The target is a stress-response A/B barrel domain-containing protein from leotiomyceta.

Target sequence: MATHGISRVSIFRIPRVEDQEVVLEEFKKLKQCALKDGKPYILSVKAGRSLEDARNQDYSVVLQTTFDSLEDMQFFDNECQFHVRVKKLVAPRISPPPVVVFFKDVVSDSTA

Starting binder sequence: GLSEEELEREVREFLELLEEPHREYGNYKLLYVKREPDKSLNVYDAKGDWVNSLFVESVSVEEAVRRAKEYFRRKGINVEVKPAEEGKRYRRMF

Computed backbone of the complex, before any changes:
């Protein structure tokens, strides 16, 4: 209901379907396995293949994560060892560049 | 430090990653190499867009640059390689 924190969208060009499967399976582990001080810190994880559309520009896999704070997102970027493991698996499988955007939701409160 | 064998293995892994099939390095005129806070050794194009991440911890940026230059020279690939520049923005993989 109430929205806060940081939303992050990461999109990737992964040309091979087999690689898409491997990456998505690894993304399934993020919420439970990415730890800060021994505890899960990513609030939500959603991921999937893009649905067919010419506007995709070959971006075929989307990862959506939310964090409680900018500090937690910066931990994801700079310190999280599970994220490093994920990057190691993802990097050889994508066609550069990926796109990463993060933001605070300002729409959910527009009815006030 | 690392043993000579461990260092040689990491350098070999770096060089092998340069040959990955999704990277057509002949399409770049300039690449930058940067050590990131997460310890990855990242390669960026002239605009600062991510090209590759190399997960080799004991290879310095300077050694990676020297090795990449030699690799591209042997392959006949006309690409300049430099350490990342201060003040330039680089867009990490994710």

Every structure and effect described here comes from computational prediction, not from measurement.

## Step 1: Positions 12 and 93

Does binding get worse or better with the binder replacements Arg12→Glu and Met93→Phe?

Prediction: Better, most likely, and this variant becomes the parent sequence. Position 12, in the binder's first helix, makes no lasting target contact with either residue. In the binder's terminal loop, Met93 rests against target Lys87, Ala91 and Ile94. Phe93 keeps these contacts and adds target Val90 and Pro98. The broad ring probably covers this largely nonpolar patch better, although neither replacement is tested alone.

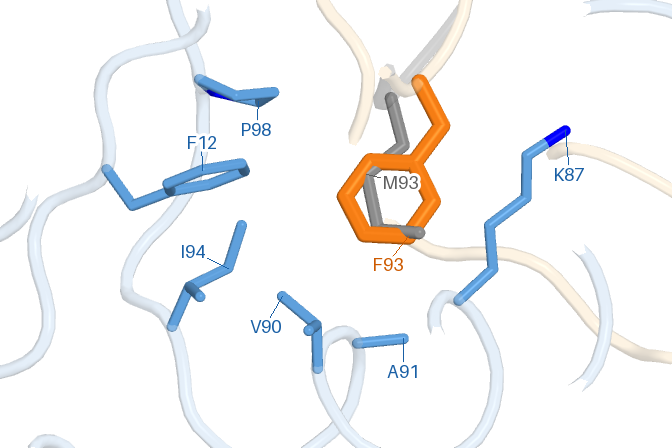
Met93→Phe, with the old side chain gray, the new one orange, and target residues including Lys87, Val90, Ala91, Ile94 and Pro98 blue. Dashes in these pictures mark polar contacts in a single prediction; some don't hold up in repeat predictions, and the text doesn't count them.

## Step 2: Positions 38 and 55

With Asp38→Asn and Phe55→Ala, is binding tightened or loosened?

Prediction: Greatly loosened, by the look of it, so the parent sequence stays. In the binder's loops, Asp38 touches target Asn78 and forms a salt bridge with target Lys87, while Phe55 lies against target Lys87 and Lys88. The variant cannot be placed reliably on the target. Losing the charge, the ring or both could be responsible.

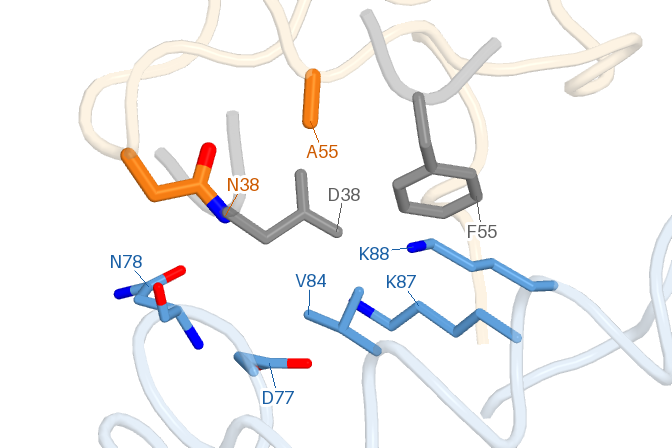
Asp38→Asn and Phe55→Ala, laid onto the parent's pose near target Asn78, Lys87 and Lys88.

## Step 3: Positions 49 and 94

What is the expected outcome of Asp49→Glu and Phe94→Arg?

Prediction: Binding is likely impaired relative to the parent sequence, and neither is kept. Binder loop position 49 grazes target Pro97 either way. Phe94, the binder's last residue, fills a pocket lined by target Ser10, Phe12, Phe27, Leu63, His83, Val86, Lys87 and Val90. Arg94 retains the backbone hydrogen bonds to target Arg8 and His83 but trades the pocket packing for a salt bridge with target Asp77, apparently a poor exchange.

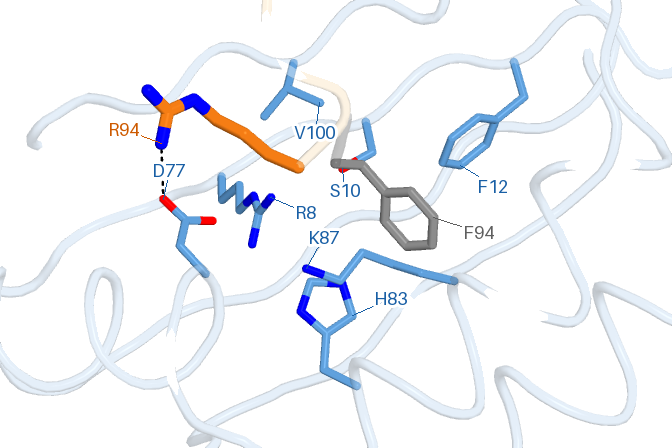
Phe94→Arg near target Arg8, Phe12, Asp77 and His83.

## Step 4: Positions 49 and 94

Does binding survive Asp49→Asn and Phe94→Leu intact?

Prediction: No, it weakens sharply, and both are discarded. Binder Asn49 sits more firmly against target Pro97. Binder Leu94 keeps the backbone hydrogen bonds but no longer reaches target Ser10, Phe27 or Leu63, suggesting an underfilled pocket. The arginine variant loses more packing yet suffers less, perhaps because its salt bridge partly compensates.

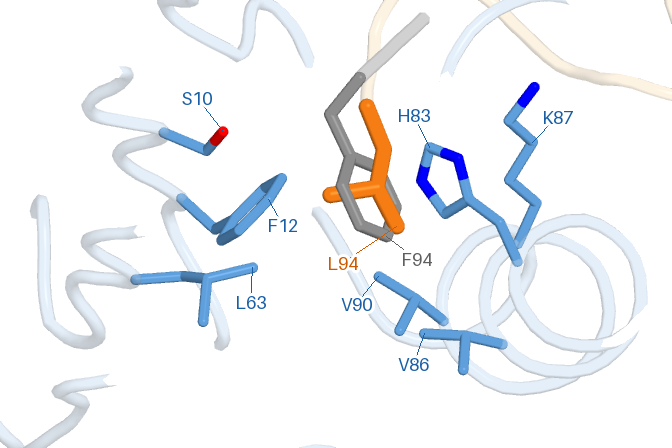
Phe94→Leu among target Ser10, Phe12, Leu63 and Val90.

## Step 5: Position 93

Is binding worse or better with Phe93→Val?

Prediction: Much worse, most likely, so Phe93 stays. Binder Val93 touches target Pro98 and Val100 but gives up target Lys87, Val90, Ala91 and Ile94. Neighbouring Phe94 also shifts, leaving target Ser10, Phe27 and Leu63 for Ala91 and Ile94. The ring at 93 thus seems both to supply packing and to help seat its neighbour.

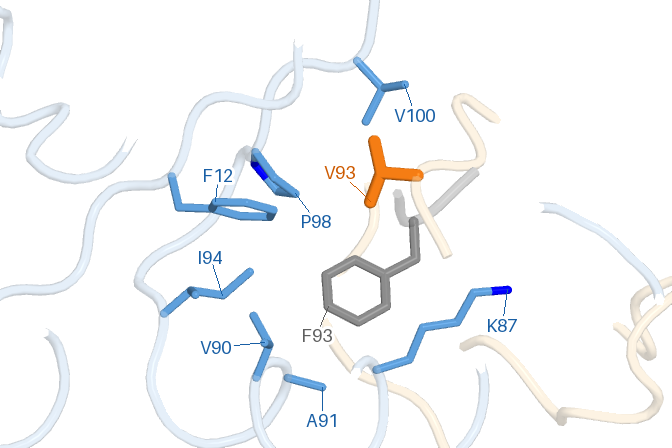
Phe93→Val beside target Lys87, Ala91, Ile94, Pro98 and Val100.

## Step 6: Position 22

Does His22→Val tighten or loosen binding?

Prediction: It appears to loosen it, and the replacement is dropped. His22, in the binder's first helix, only brushes target Pro92, and Val22 has no consistent target contact. So small a difference does not explain the result, though valine's low preference for helices might contribute.

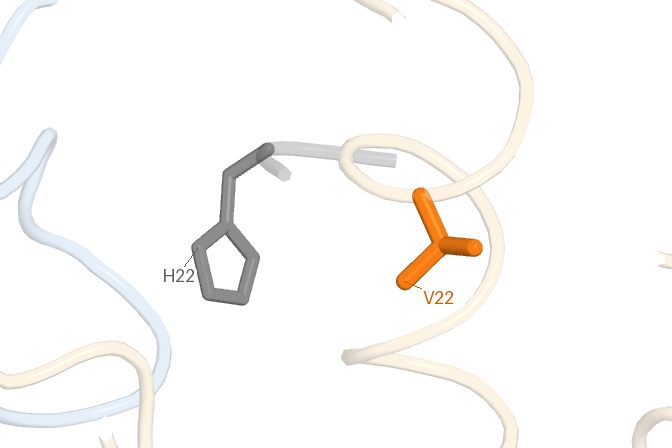
His22→Val, with the old binder laid onto the new pose and no target residue close enough to draw.

## Step 7: Position 21

How is Pro21→Lys expected to compare with the parent sequence?

Prediction: Binding is likely improved, and Lys21 joins the parent sequence. Pro21, in the binder's first helix, has no steady hold on the target. Lys21 hydrogen-bonds to the backbone of target Ala91 and lies against target Pro96. Its long, amine-tipped side chain suits both roles, and removing a proline may also steady the helix.

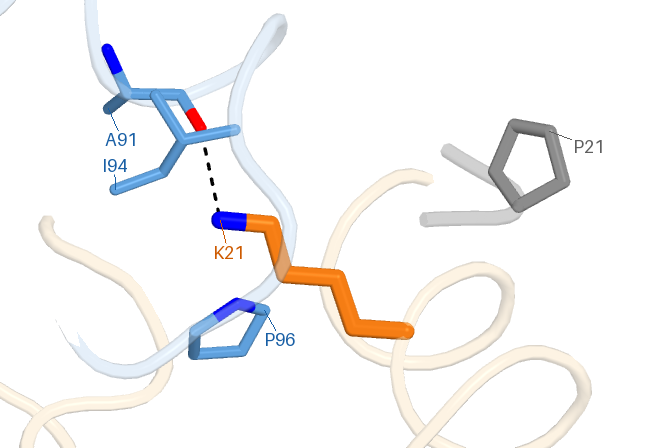
Pro21→Lys near target Ala91, Ile94 and Pro96, with the old binder laid onto the new pose.

## Step 8: Position 93

Does binding remain intact with Phe93→Pro?

Prediction: No, it weakens, and the parent sequence stands. Binder Pro93 retains only the contact with target Pro98. Binder Phe55 and Phe94 pick up target Ala91, but binder Lys21 and Asp49 lose their packing against target Pro96 and Pro97, respectively. Binder Asp38 also loses a backbone hydrogen bond to target Asn78. The missing ring is a plausible cause, though the contacts do not clearly show why proline costs less than valine.

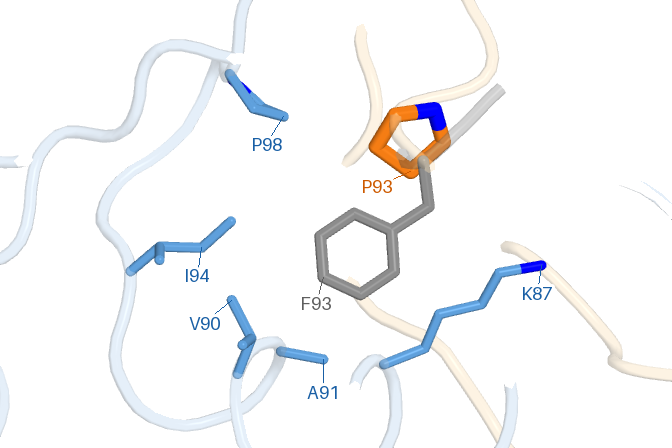
Phe93→Pro beside target Lys87, Val90, Ala91, Ile94 and Pro98.

## Step 9: Positions 74 and 82

Do Arg74→Glu and Lys82→Arg make binding worse or better?

Prediction: Most likely neither, and they are not carried forward. Binder positions 74, in the second helix, and 82, in the fourth strand, make no lasting target contact before or after, which may be why even a charge reversal is tolerated.

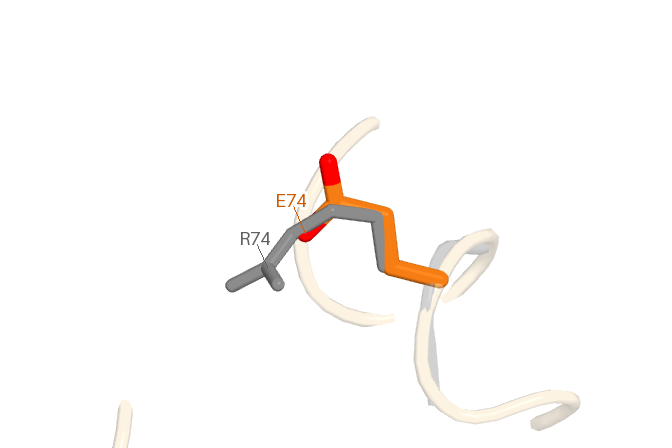
Arg74→Glu, with no target residue near enough to show.

## Step 10: Positions 52 and 94

With Asn52→Arg and Phe94→Val, is binding tighter or looser?

Prediction: Far looser, it seems, so both are dropped. In the binder's third strand, Asn52 skims target Ala91, whereas Arg52 hydrogen-bonds to that residue's backbone and touches target Pro92. Binder Val94 packs against only target Phe12, and its backbone bonds to target Lys87 instead of Arg8 and His83. Binder Lys21 also loses its hydrogen bond. Valine is probably too short for the pocket, though Arg52 may share responsibility.

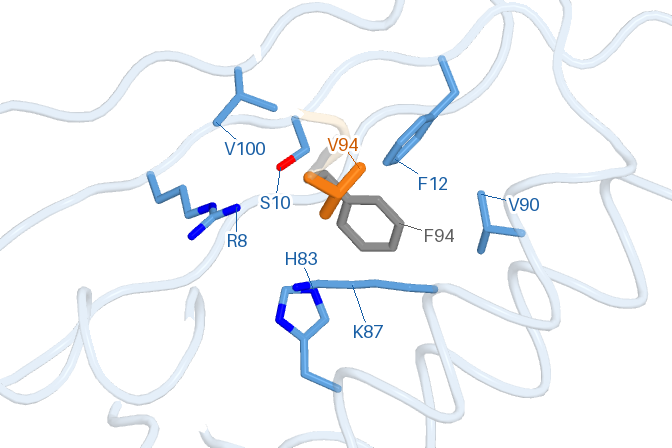
Phe94→Val near target Arg8, Phe12, His83 and Lys87.

## Step 11: Position 40

What binding outcome is expected from Ser40→Thr?

Prediction: Likely comparable to the parent sequence, which is retained. Ser40, in the binder's second strand, has no regular target partner. Thr40 just reaches target Val84, and binder Phe55 gains contact with target Ala91, but these additions seem too marginal to matter.

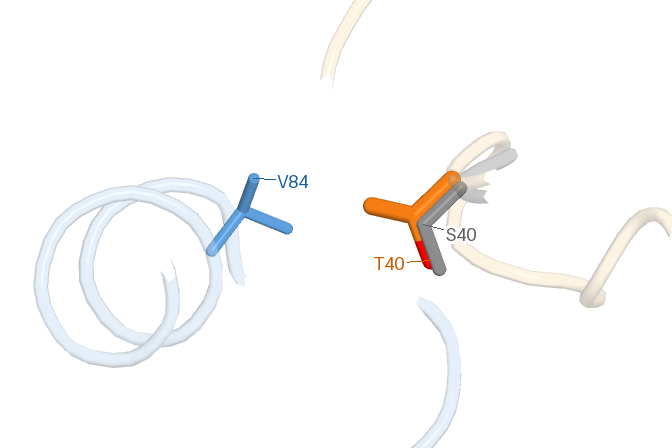
Ser40→Thr beside target Val84.

## Step 12: Position 7

Does binding come through Leu7→Val intact?

Prediction: Yes, about unchanged, and the parent sequence keeps Leu7. Neither side chain engages the target steadily from this spot in the binder's first helix, so shortening it presumably costs the interface little.

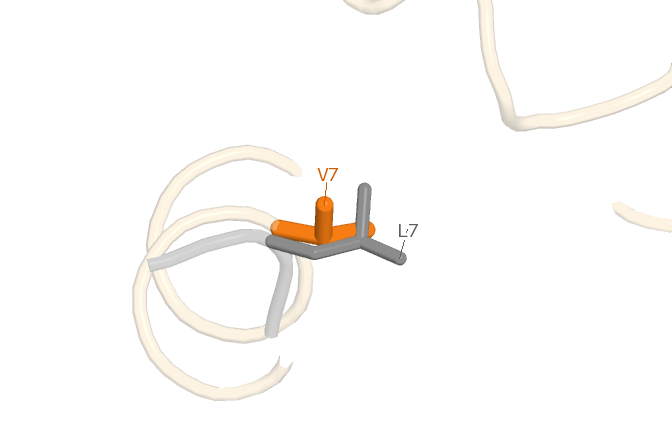
Leu7→Val, with no target residue close enough to appear.

## Step 13: Positions 93 and 94

Does binding get worse or better with Phe93→Asp and Phe94→His?

Prediction: Far worse, most likely, and neither is adopted. Binder Asp93 makes only glancing contact with target Lys87 and Pro98. Binder His94 keeps the backbone hydrogen bonds, but its packing shrinks to target Phe12, Lys87 and Val90. Smaller, polar side chains probably suit these greasy surfaces poorly, although their separate effects are unknown.

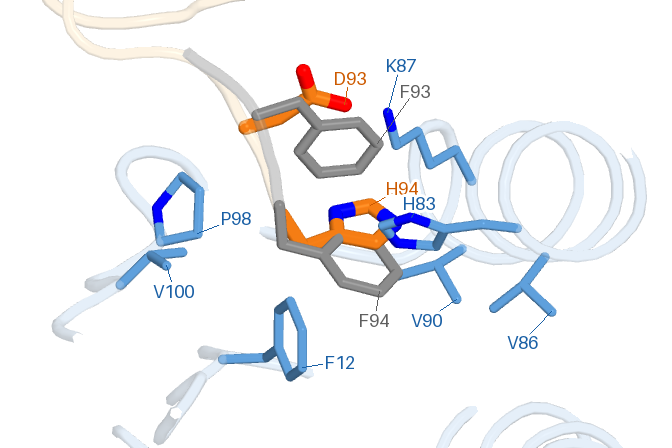
Phe93→Asp and Phe94→His near target Phe12, Lys87, Val90 and Pro98.

## Step 14: Positions 49 and 94

Is binding tightened or loosened by Asp49→Leu and Phe94→Met?

Prediction: Loosened, by the look of it, so the parent sequence is unchanged. Binder position 49 rests against target Pro97 with either residue. Binder Met94 keeps the backbone hydrogen bonds but stops packing against target Ser10, Leu63 and His83, while binder Trp50 loses target Pro96. Unlike leucine or valine, flexible methionine still reaches target Phe27, which may soften the loss, though the accompanying replacements differ.

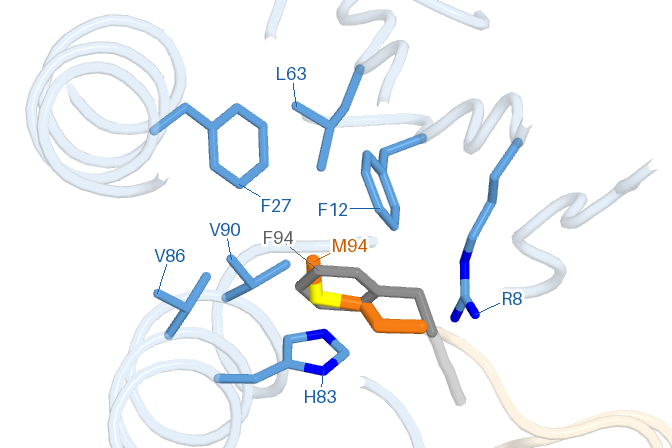
Phe94→Met among target Phe12, Phe27, Leu63 and His83.

## Step 15: Position 20

Relative to the parent sequence, what is expected of Glu20→Arg?

Prediction: Binding is likely comparable, and Glu20 stays. Glu20, in the binder's first helix, has no persistent target contact, while Arg20 hydrogen-bonds to the backbone of target Pro92. Competition from water and the cost of fixing a flexible side chain may cancel that gain.

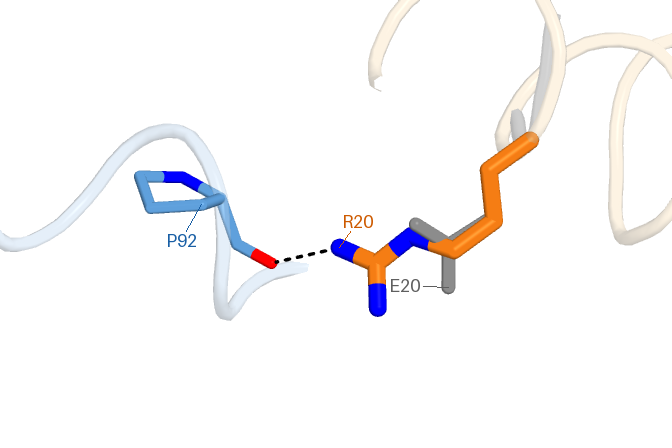
Glu20→Arg beside target Pro92.

## Step 16: Position 10

Does binding survive Glu10→Asp intact?

Prediction: Yes, essentially intact, though the replacement is not kept. Glu10, in the binder's first helix, forms a salt bridge with target Lys88 that the shorter Asp10 does not maintain. That charge pair therefore appears dispensable.

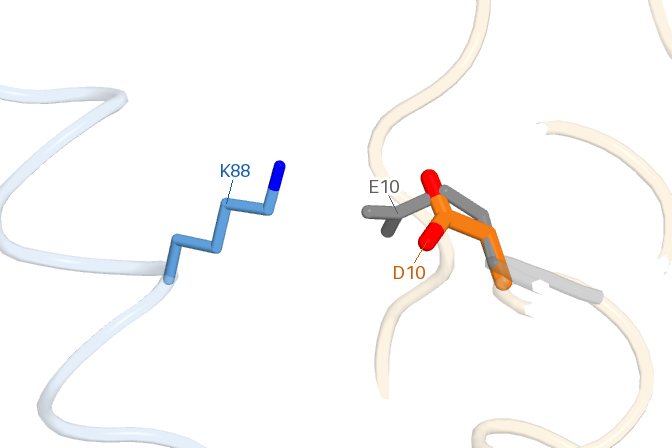
Glu10→Asp near target Lys88.

## The resulting design

The best design carries Arg12→Glu, Pro21→Lys and Met93→Phe. It is predicted to bind far better than the starting binder, with a confidently modelled interface.

Final binder sequence: GLSEEELEREVEEFLELLEEKHREYGNYKLLYVKREPDKSLNVYDAKGDWVNSLFVESVSVEEAVRRAKEYFRRKGINVEVKPAEEGKRYRRFF

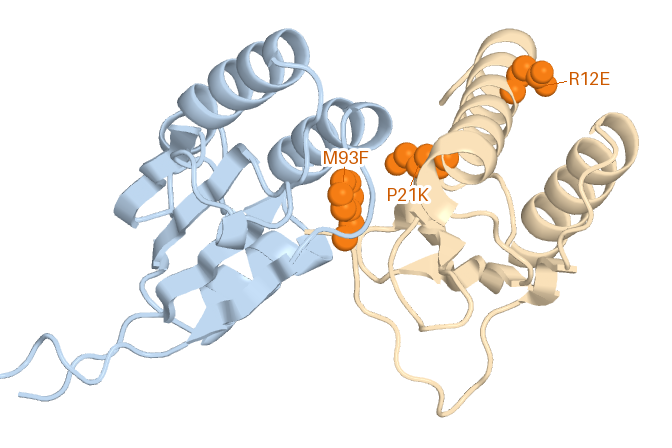
The whole final complex, with the target pale blue, the binder pale orange, and side chains that differ from the start as orange spheres.

## What this target wants

The predictions favor phenylalanines at binder positions 93 and 94. Phe94 fills the pocket around target Phe12, Phe27 and Leu63 while its backbone bonds to target Arg8 and His83. Phe93 covers the adjoining patch at target Val90, Ala91, Ile94 and Pro98.

Around this core, they favor lysine over proline at binder position 21, reaching the backbone of target Ala91, and keeping the binder's acidic Asp38 and aromatic Phe55 beside target Lys87, although those two are tested only together. Binder Tyr25 and Trp50 lay rings against the surface around target Pro96, and binder Arg92 hydrogen-bonds to target Asp77 and Asn78, but their importance is untested.

The predictions argue against aliphatic or polar substitutes for either terminal ring, and against valine at binder position 22. Gaining or losing a peripheral contact, as at binder positions 10, 20 and 40, makes little difference to predicted binding.